# Refining an antibody Fv against a YCII-related protein

The target is a YCII-related domain-containing protein, and the sequence used here may represent a single domain of it. Its binding site spans helices, strands and loops, offering charged side chains, small nonpolar patches and exposed backbone.

Target sequence: MTQSFFLIQYVQTGSNALREEKRGEHIAYRKGLGEALALAGPLLDDEGRPVGSVIILAAGSKADADRLATGDPFVEAGLLALESIKPMRIAAMVPPRP

Starting Fv: VH: QVQLQQPGAELVKPGASVKLSCKASGYDFEYVYFHWVKQRPGRGLEWIGRISVNSGRTAYNEKFKSKATLTVDKPSSTAYMALSSLTSADSAVYYCARTDYRLPRYTDYWGQGTTLTVSS VL: QAVVTQESALTTSPGETVTLTCRSSTGVTIKGLIANWVQEKPDHLFTGLIGGNSNRAPGVPARFSGSLIGDKAALTITGGQTEDEAIYFCALQRDAKKVFGGGTKLTVL

The two are predicted to dock like this:
């Protein structure tokens, strides 16, 4: 297989105020990933509060996935810290309902 | 091998300004912070601030916001800290330290420090 | 402003396991913080030991490990050696800003 998927988890290490300030750069980063980005979203605690983030990336290797994941402006700003990268396969995916 | 070179000592008069340097060699200069740390005898370590090489963006300890200005010169691989309006309280050893801010990267590589003496 | 608290001094013996701890005074949980550990030996020799809570720097002996335990960051030295006598600082980071603890003086007797 020449392409694999990687589950990438981040922990939130920054304030919501700084997150809002950097939101535009983060959105541009996410758009620049294009079709490599299979899924993205915040991780929530039981009360629905953000405690991190997850993405699923298509990449040729774990090293490539690492480079893409840590290129997020939120990582440079200290808002997200990379917690893990795990290879995975997508067996099923159902888009969220509107 | 990562190496951070700082001048060993600087002697300046009260009221003056000084620009301390931290020259880096032996590594990728793109995805790092440079941190600056003040150490006075018996007072532990005080974090002054950091600068991201990639973007030039800074974050400061509020205590030092009016005292210190951090810059970086990518062509020379050198980080700088300017200290203004010097007093005897600014006499200390000042360290630069480099951090790769992408996990699973390791800790800071530390310079040997510059001993700043502010004396009339 | 946050205060980071460490034990001021600990004593251990060669071969023993000792754990140094680091806690923030703010309401921010340890999960929202990144902990780094740095060793100071005589003549202001600073060596980074642990970054990103648990990642050991290249060349740092395997007896050093970092972890998060409850509301604290911890540095564990498993099978301590006389050369481990030093001052150990933690730094806790949020919003890319760091706060150093006061340092723990470890004596190995």
């Amino acid at each position: 297989m020449t392409q694999s998927f990687f589950l990438i988890q981040y922990v939130q290490t920054g304030s919501n105020a700084l997150r809002e300030e950097k939101r535009g750069e983060h959105i541009a980063y996410r758009k620049g990933l294009g079709e490599a980005l299979a899924l993205a979203g915040p991780l929530l605690d039981d009360e629905g509060r953000p405690v991190g983030s997850v993405i699923i990336l298509a990449a040729g290797s774990k090293a490539d996935a690492d480079r893409l994941a840590t290129g997020d402006p939120f990582v440079e700003a200290g808002l997200l810290a990379l917690e893990s990268i795990k290879p995975m396969r997508i067996a099923a995916m159902v888009p969220p309902r509107p | 091998q990562v190496q951070l070179q700082q001048p060993g000592a600087e002697l300046v008069k009260p009221g003056a300004s000084v620009k301390l340097s931290c020259k880096a060699s032996g590594y990728d200069f793109e995805y790092v912070y440079f941190h600056w740390v003040k150490q006075r005898p018996g007072r532990g370590l005080e974090w002054i601030g950091r600068i991201s090489v990639n973007s030039g963006r800074t974050a400061y300890n509020e205590k030092f916001k009016s005292k210190a200005t951090l810059t970086v010169d990518k062509p020379s691989s050198t980080a700088y800290m300017a200290l203004s309006s010097l007093t005897s309280a600014d006499s200390a050893v000042y360290y630069c330290a480099r951090t790769d801010y992408r996990l699973p990267r390791y800790t800071d590589y530390w310079g040997q420090g510059t001993t700043l003496t502010v004396s009339s | 402003q946050a205060v980071v608290t460490q034990e001021s001094a600990l004593t251990t013996s060669p071969g023993e396991t000792v754990t140094l701890t680091c806690r923030s005074s703010t309401g921010v949980t340890i999960k929202g913080l990144i902990a780094n550990w740095v060793q100071e030996k005589p003549d202001h020799l600073f060596t980074g030991l642990i970054g990103g809570n648990s990642n050991r720097a290249p060349g740092v002996p395997a007896r050093f490990s970092g972890s998060l335990i409850g509301d604290k960051a911890a540095l564990t030295i498993t099978g301590g050696q006389t050369e481990d006598e030093a001052i150990y600082f933690c730094a806790l980071q949020r919003d890319a800003k760091k706060v150093f603890g006061g340092g723990t003086k470890l004596t190995v007797l």

Antibody residues are marked HC (heavy chain) or LC (light chain), and unmarked residues belong to the target. Numbering is sequential along each chain. At the outset, HC Y33, S52, S55 and Y101 surround target E76, while LC I34, R94 and D95 meet the target loop from T13 to S15.

Each candidate is made from the parent sequence, the best design so far, and compared with it. All structures and binding effects are computed, not measured, and may be mistaken.

## Candidate 1

The predicted affinity of HC R57H/R102L with LC D95S, set against the parent sequence, comes out far behind. In the parent, HC R57 forms a salt bridge with E25, HC R102 rests on T70, and LC D95 hydrogen-bonds to T13 and S15. The variant cannot be placed reliably on the target, and the effects of its mutations cannot be separated.

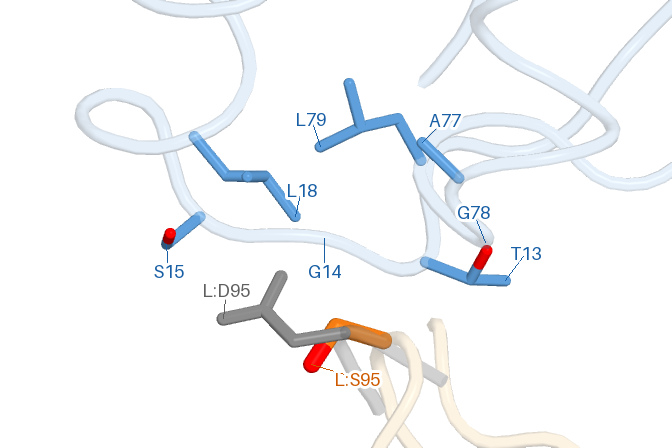
LC D95S is overlaid on the parent pose near T13, S15 and L18, with the old side chain gray, the new one orange and target residues blue. In every panel, a dashed line is a polar contact in that particular model; a bond that most other predictions lack is treated as absent in the text.

## Candidate 2

HC Y101V modifies the binder, and its predicted affinity falls sharply. The tyrosine, in CDR-H3, lies against E76. Valine may be too short to preserve this packing, although no dependable pose is available to confirm that.

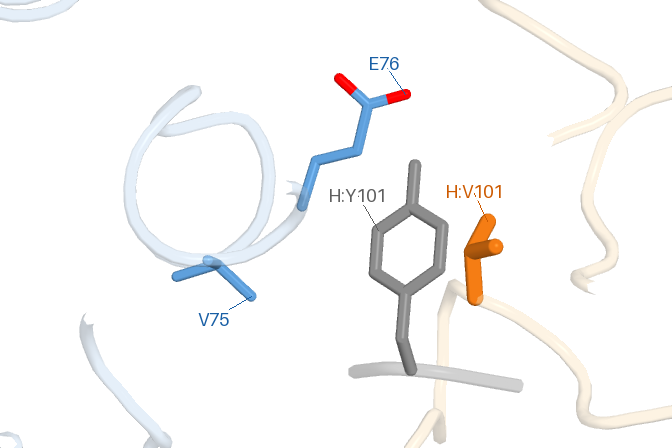
HC Y101V is overlaid on the parent pose beside V75 and E76.

## Candidate 3

With HC R102E/L103I and LC I34F/D95S in place, the binder is predicted to underperform the parent sequence badly. The mutations reverse a charge beside T70, reshape a residue near D66, enlarge one touching T13 and A81, and shorten a partner of S15. The resulting binding geometry is uncertain, so the cause remains open.

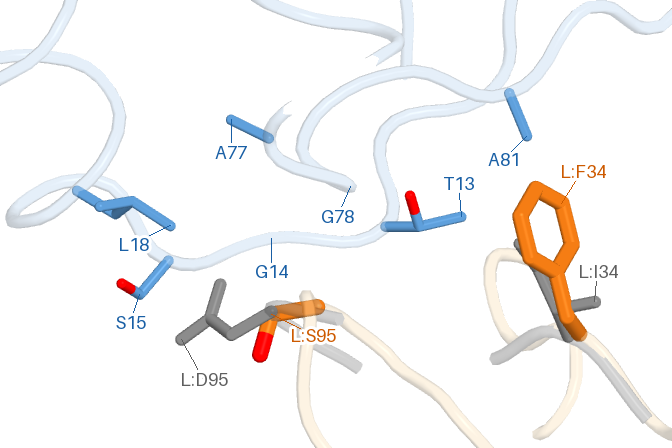
LC I34F/D95S is overlaid on the parent pose near T13, S15 and A81.

## Candidate 4

Of the parent sequence and LC R94T, the better predicted binder is the parent, by far. This CDR-L3 arginine lies against G14 and hydrogen-bonds to its backbone. Threonine probably cannot reach as far, and the variant has no well-defined pose.

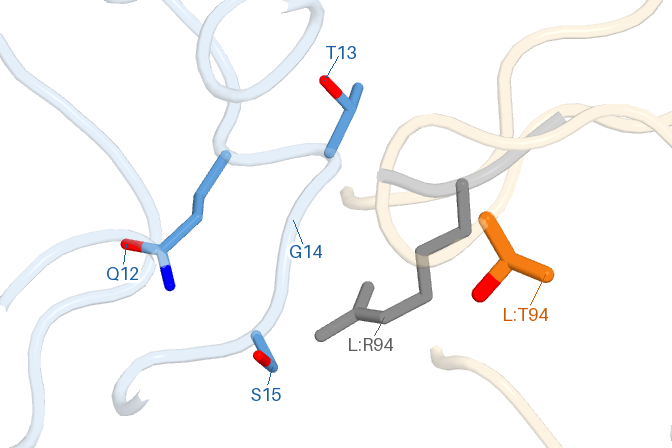
LC R94T is shown beside the target segment from Q12 to S15.

## Candidate 5

Set against the parent sequence, HC Y33H/R57N with LC D95Q comes out behind in computed affinity. The replaced side chains make polar contacts with the E76 backbone, E25 and S15, respectively. Disturbing them together may explain the decline, but the new contacts cannot be assigned with confidence.

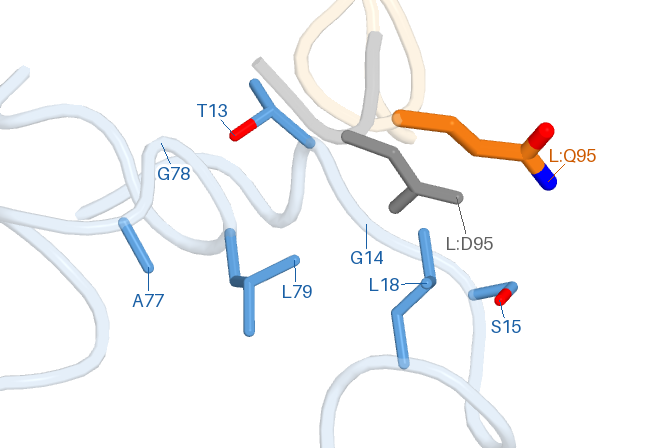
LC D95Q is shown near T13, G14, S15 and L18.

## Candidate 6

The binder is modified through HC N54R/R102Y/L103M and LC K31A, and its predicted affinity falls. Apart from HC R102 against T70, the original residues only graze the target. Without a trustworthy pose for the variant, the contacts do not explain the loss.

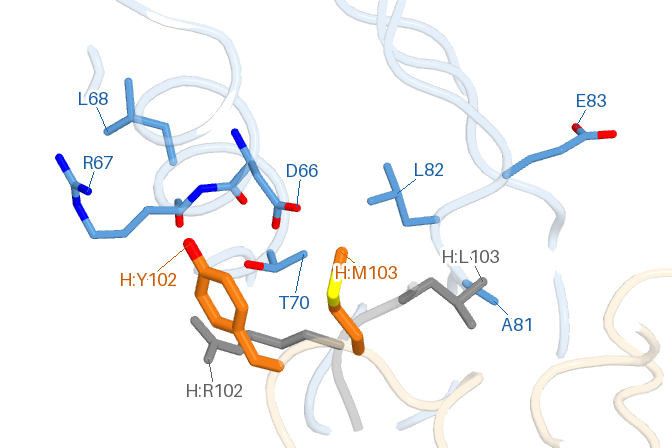
HC R102Y/L103M is overlaid on the parent pose near D66, T70 and L82.

## Candidate 7

With LC I34L in place, the binder is predicted to outbind the parent sequence. Isoleucine in CDR-L1 touches T13 and A81, whereas leucine retains only A81. No added contact at this position explains the gain, though moving the side-chain branch away from the backbone may ease the fit. The mutation is carried forward.

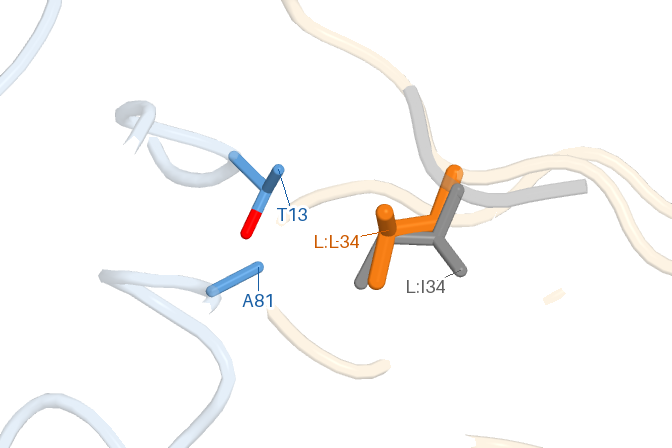
LC I34L is shown with T13 and A81.

## Candidate 8

Between the parent sequence and HC Y101K, the parent is expected to bind much better. Lysine exchanges aromatic packing against V75 and E76 for contact with T70 and a salt bridge to E76. Meanwhile, HC Y33 loses its hydrogen bond and packing with E76, and HC S52 also loses packing there. The new charge pair apparently cannot offset these losses.

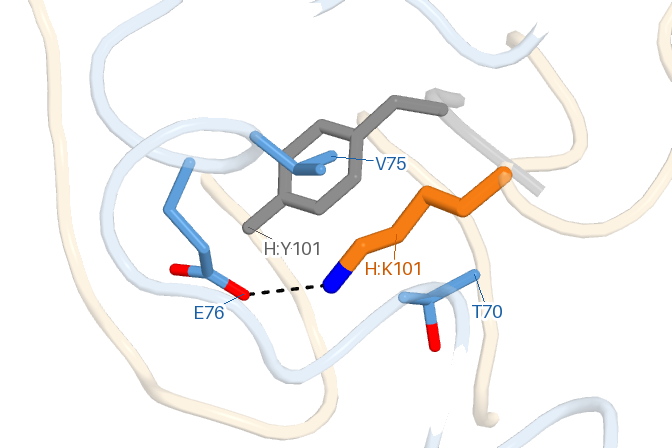
HC Y101K is shown with T70, V75 and E76.

## Candidate 9

The predicted affinity of HC Y33F/Y101K with LC R94W comes out ahead of that of the parent sequence. HC K101 again pairs with E76. HC F33 still lies against E76 but lacks the hydroxyl that bonded to the target backbone. LC W94 gives up a hydrogen bond to G14 and spreads its broad ring across T13, G14 and S15.

Lysine alone is unfavorable, so its effect evidently depends on context. Phenylalanine may avoid stranding a hydroxyl, or tryptophan may supply compensating packing, but neither is tested alone. All three mutations are kept.

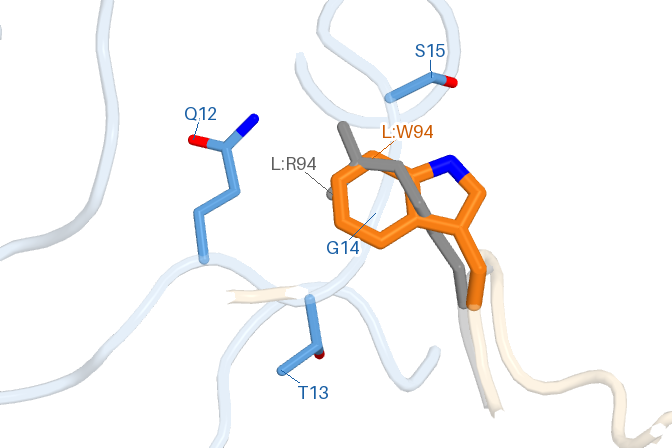
LC R94W is shown beside Q12, T13, G14 and S15.

## Candidate 10

HC Y31E and LC K31R/W94T modify the binder, and its modelled affinity drops steeply. The packing of HC Y31 against D66, R67 and T70 gives way to a hydrogen bond with T70, and LC T94 scarcely reaches the G14 loop. LC R31 gains contacts with P50 and V51 but approaches the like-charged R49. Lost aromatic surface and charge repulsion are both plausible causes.

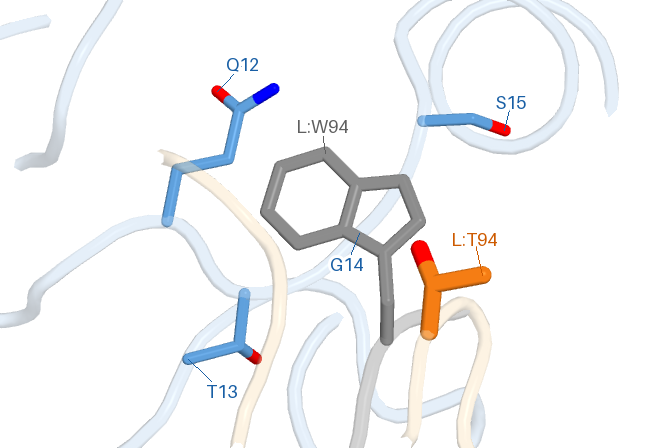
LC W94T is shown beside Q12, T13, G14 and S15.

## Candidate 11

With HC K101R in place, the binder is predicted to fall far short of the parent sequence. Arginine preserves the E76 salt bridge but loses contact with T70, and HC Y31 loses its packing against D66. New polar contacts from HC N54 and HC R105 do not compensate, suggesting that shape matters here as well as charge.

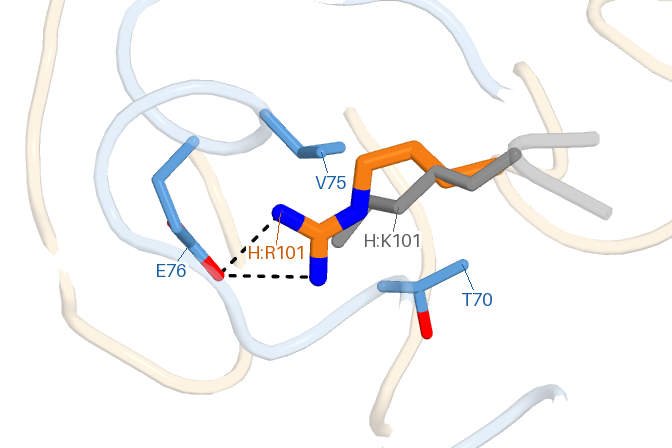
HC K101R is shown with T70, V75 and E76.

## Candidate 12

Of the parent sequence and LC A35V, neither is clearly the better predicted binder. This CDR-L1 position makes no lasting target contact as alanine or valine, which fits the neutral result. The parent is retained.

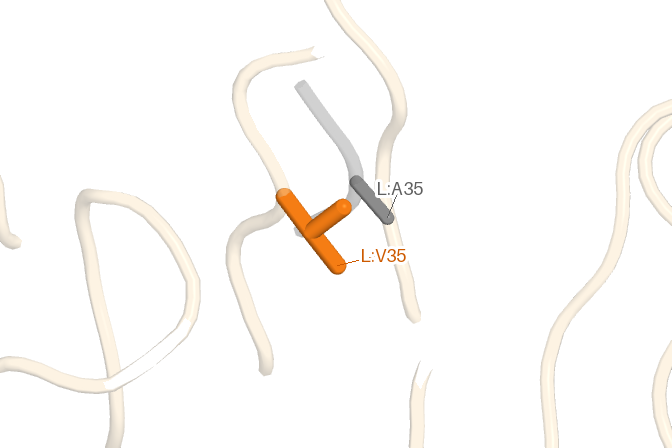
LC A35V is shown with no target residue close enough to draw.

## Candidate 13

The computed affinity of LC G32R, set against the parent sequence, comes out ahead. Glycine in CDR-L1 only brushes the target, whereas arginine lies against V11 and V51 and hydrogen-bonds to the Q12 backbone. Neighboring LC K31 also gains a salt bridge with E83. Arginine's long aliphatic stem and polar tip seem well suited to valines beside exposed backbone. The mutation joins the parent sequence.

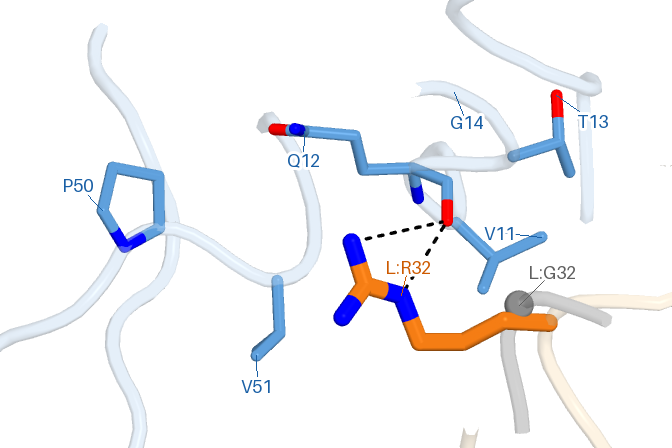
LC G32R is shown near V11, Q12 and V51.

## Candidate 14

The binder is modified through HC F34M/R57N and LC S54T/A96G, and its predicted affinity rises. HC R57, in CDR-H2, pairs with E25 but sits near the positive K22, whereas asparagine settles against E76. Elsewhere, HC R50 gains a hydrogen bond to the A77 backbone, and HC L103 meets L82 and E83.

The other mutated positions have little or no target contact before or after. Relief of repulsion may help, as may subtle loop adjustments, but no mutation is isolated. All four are carried forward.

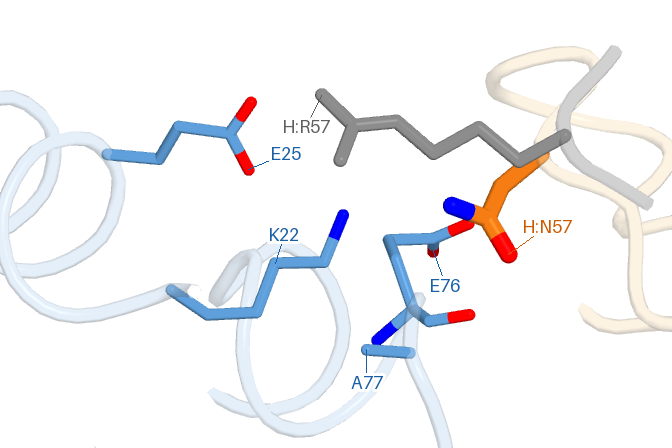
HC R57N is shown with K22, E25, E76 and A77.

## Candidate 15

With HC S52Y/S55D and LC W94H in place, the binder is expected to bind far more weakly than the parent sequence. Both serines hydrogen-bond to E76, and their replacements bring bulk and negative charge toward that carboxylate. Histidine also offers the G14 loop a smaller ring. These explanations are tentative because the variant lacks a reliable pose.

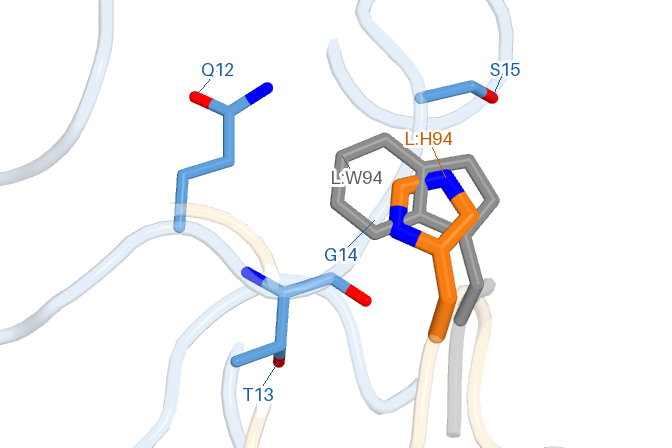
LC W94H is shown beside Q12, T13, G14 and S15.

## Candidate 16

Of the parent sequence and HC F33P/L103V with LC K31R/L34V, the better predicted binder is the parent. HC P33 loses the packing against E76, and HC V103 no longer reaches L82, E83 or S84. The LC replacements preserve contacts with E83 and T13, so the HC mutations are the likelier cause.

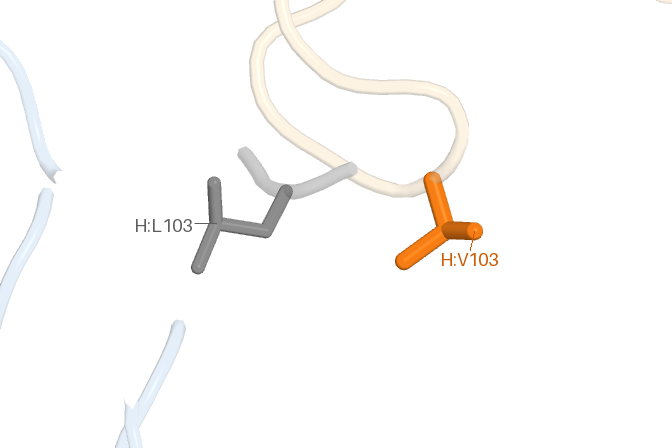
HC L103V is shown with the parent overlaid on the new pose and no target residue close enough to draw.

## Candidate 17

Set against the parent sequence, HC R50H/S55M/R102Y/Y106L comes out far behind in predicted affinity. HC H50 loses the hydrogen bonds to the E76 and A77 backbone, and HC M55 touches E76 without bonding to it. HC Y102 leaves D66 for L82 and I85, while HC position 106 stays off the interface. The new packing seems insufficient to replace the lost polar contacts, which include the salt bridge from LC K31 to E83.

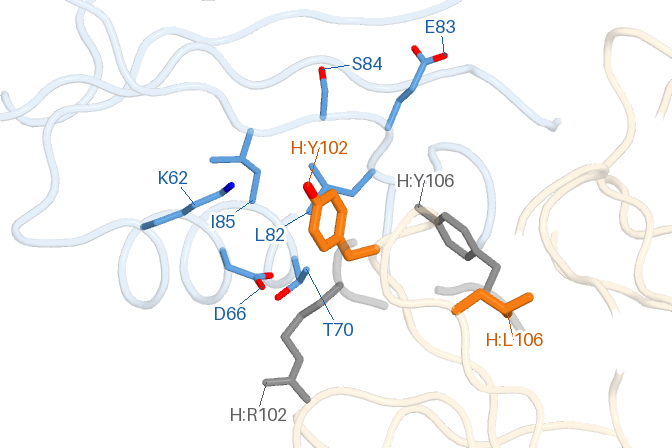
HC R102Y/Y106L is shown with D66, L82 and I85.

## Candidate 18

LC G96I modifies the binder, and its predicted affinity falls sharply. Glycine in CDR-L3 only skims A77 and G78. Isoleucine contacts L18 and A77, but LC D95 loses its packing against L18, and HC K101 loses T70. The added bulk may push the interface out of its preferred arrangement.

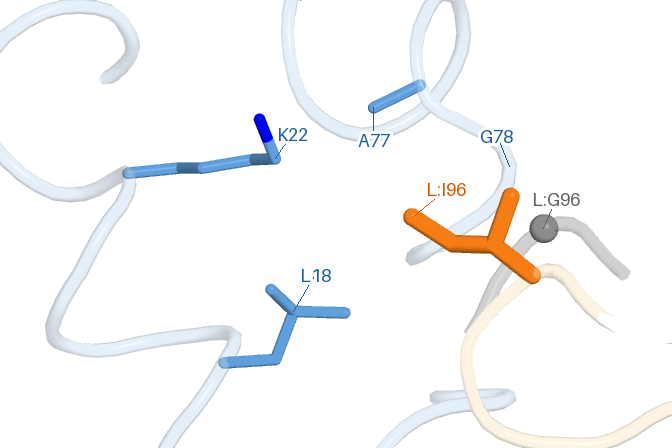
LC G96I is shown with L18, K22, A77 and G78.

## What the target asks of a binder

Candidate 14 is the best design overall, with predicted binding far better than that of the starting Fv. It carries HC Y33F/F34M/R57N/Y101K and LC G32R/I34L/S54T/R94W/A96G, and its interface is modelled with confidence.

Final Fv: VH: QVQLQQPGAELVKPGASVKLSCKASGYDFEYVFMHWVKQRPGRGLEWIGRISVNSGNTAYNEKFKSKATLTVDKPSSTAYMALSSLTSADSAVYYCARTDKRLPRYTDYWGQGTTLTVSS VL: QAVVTQESALTTSPGETVTLTCRSSTGVTIKRLLANWVQEKPDHLFTGLIGGNTNRAPGVPARFSGSLIGDKAALTITGGQTEDEAIYFCALQWDGKKVFGGGTKLTVL

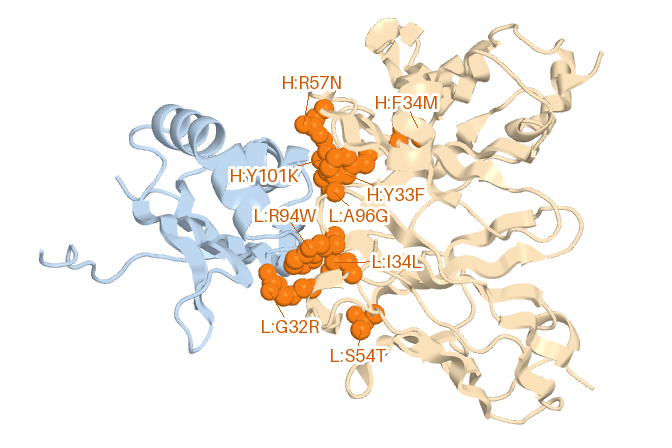
The final complex shows the target in pale blue, the binder in pale orange and the mutated side chains as orange spheres.

The predictions favor a heavy chain organized around target E76. Small hydroxyl groups at HC S52 and S55 bond to it, HC F33 and N57 flank it, and HC R50 holds the adjoining backbone. Lysine at HC 101 supplies the countercharge, but is favored only in the company of HC Y33F and LC R94W. Farther out, aromatic HC Y31 covers R67 and T70, and HC L103 provides nonpolar reach to the strand from L82 to S84.

On the light chain, the predictions favor a broad ring at LC W94 and hydrogen bonding from LC D95 along the G14 loop. They also favor leucine at LC 34, a long arginine at LC 32 reaching V11 and V51, and a positive charge at LC 31 facing E83.

They argue against threonine at LC 94, valine or arginine at HC 101 and a bulky side chain at LC 96. Less directly, because the evidence comes from combined mutations, they discourage removing the rings at HC 31 and 33, shortening HC L103, or replacing the serines beside E76 with large or acidic residues.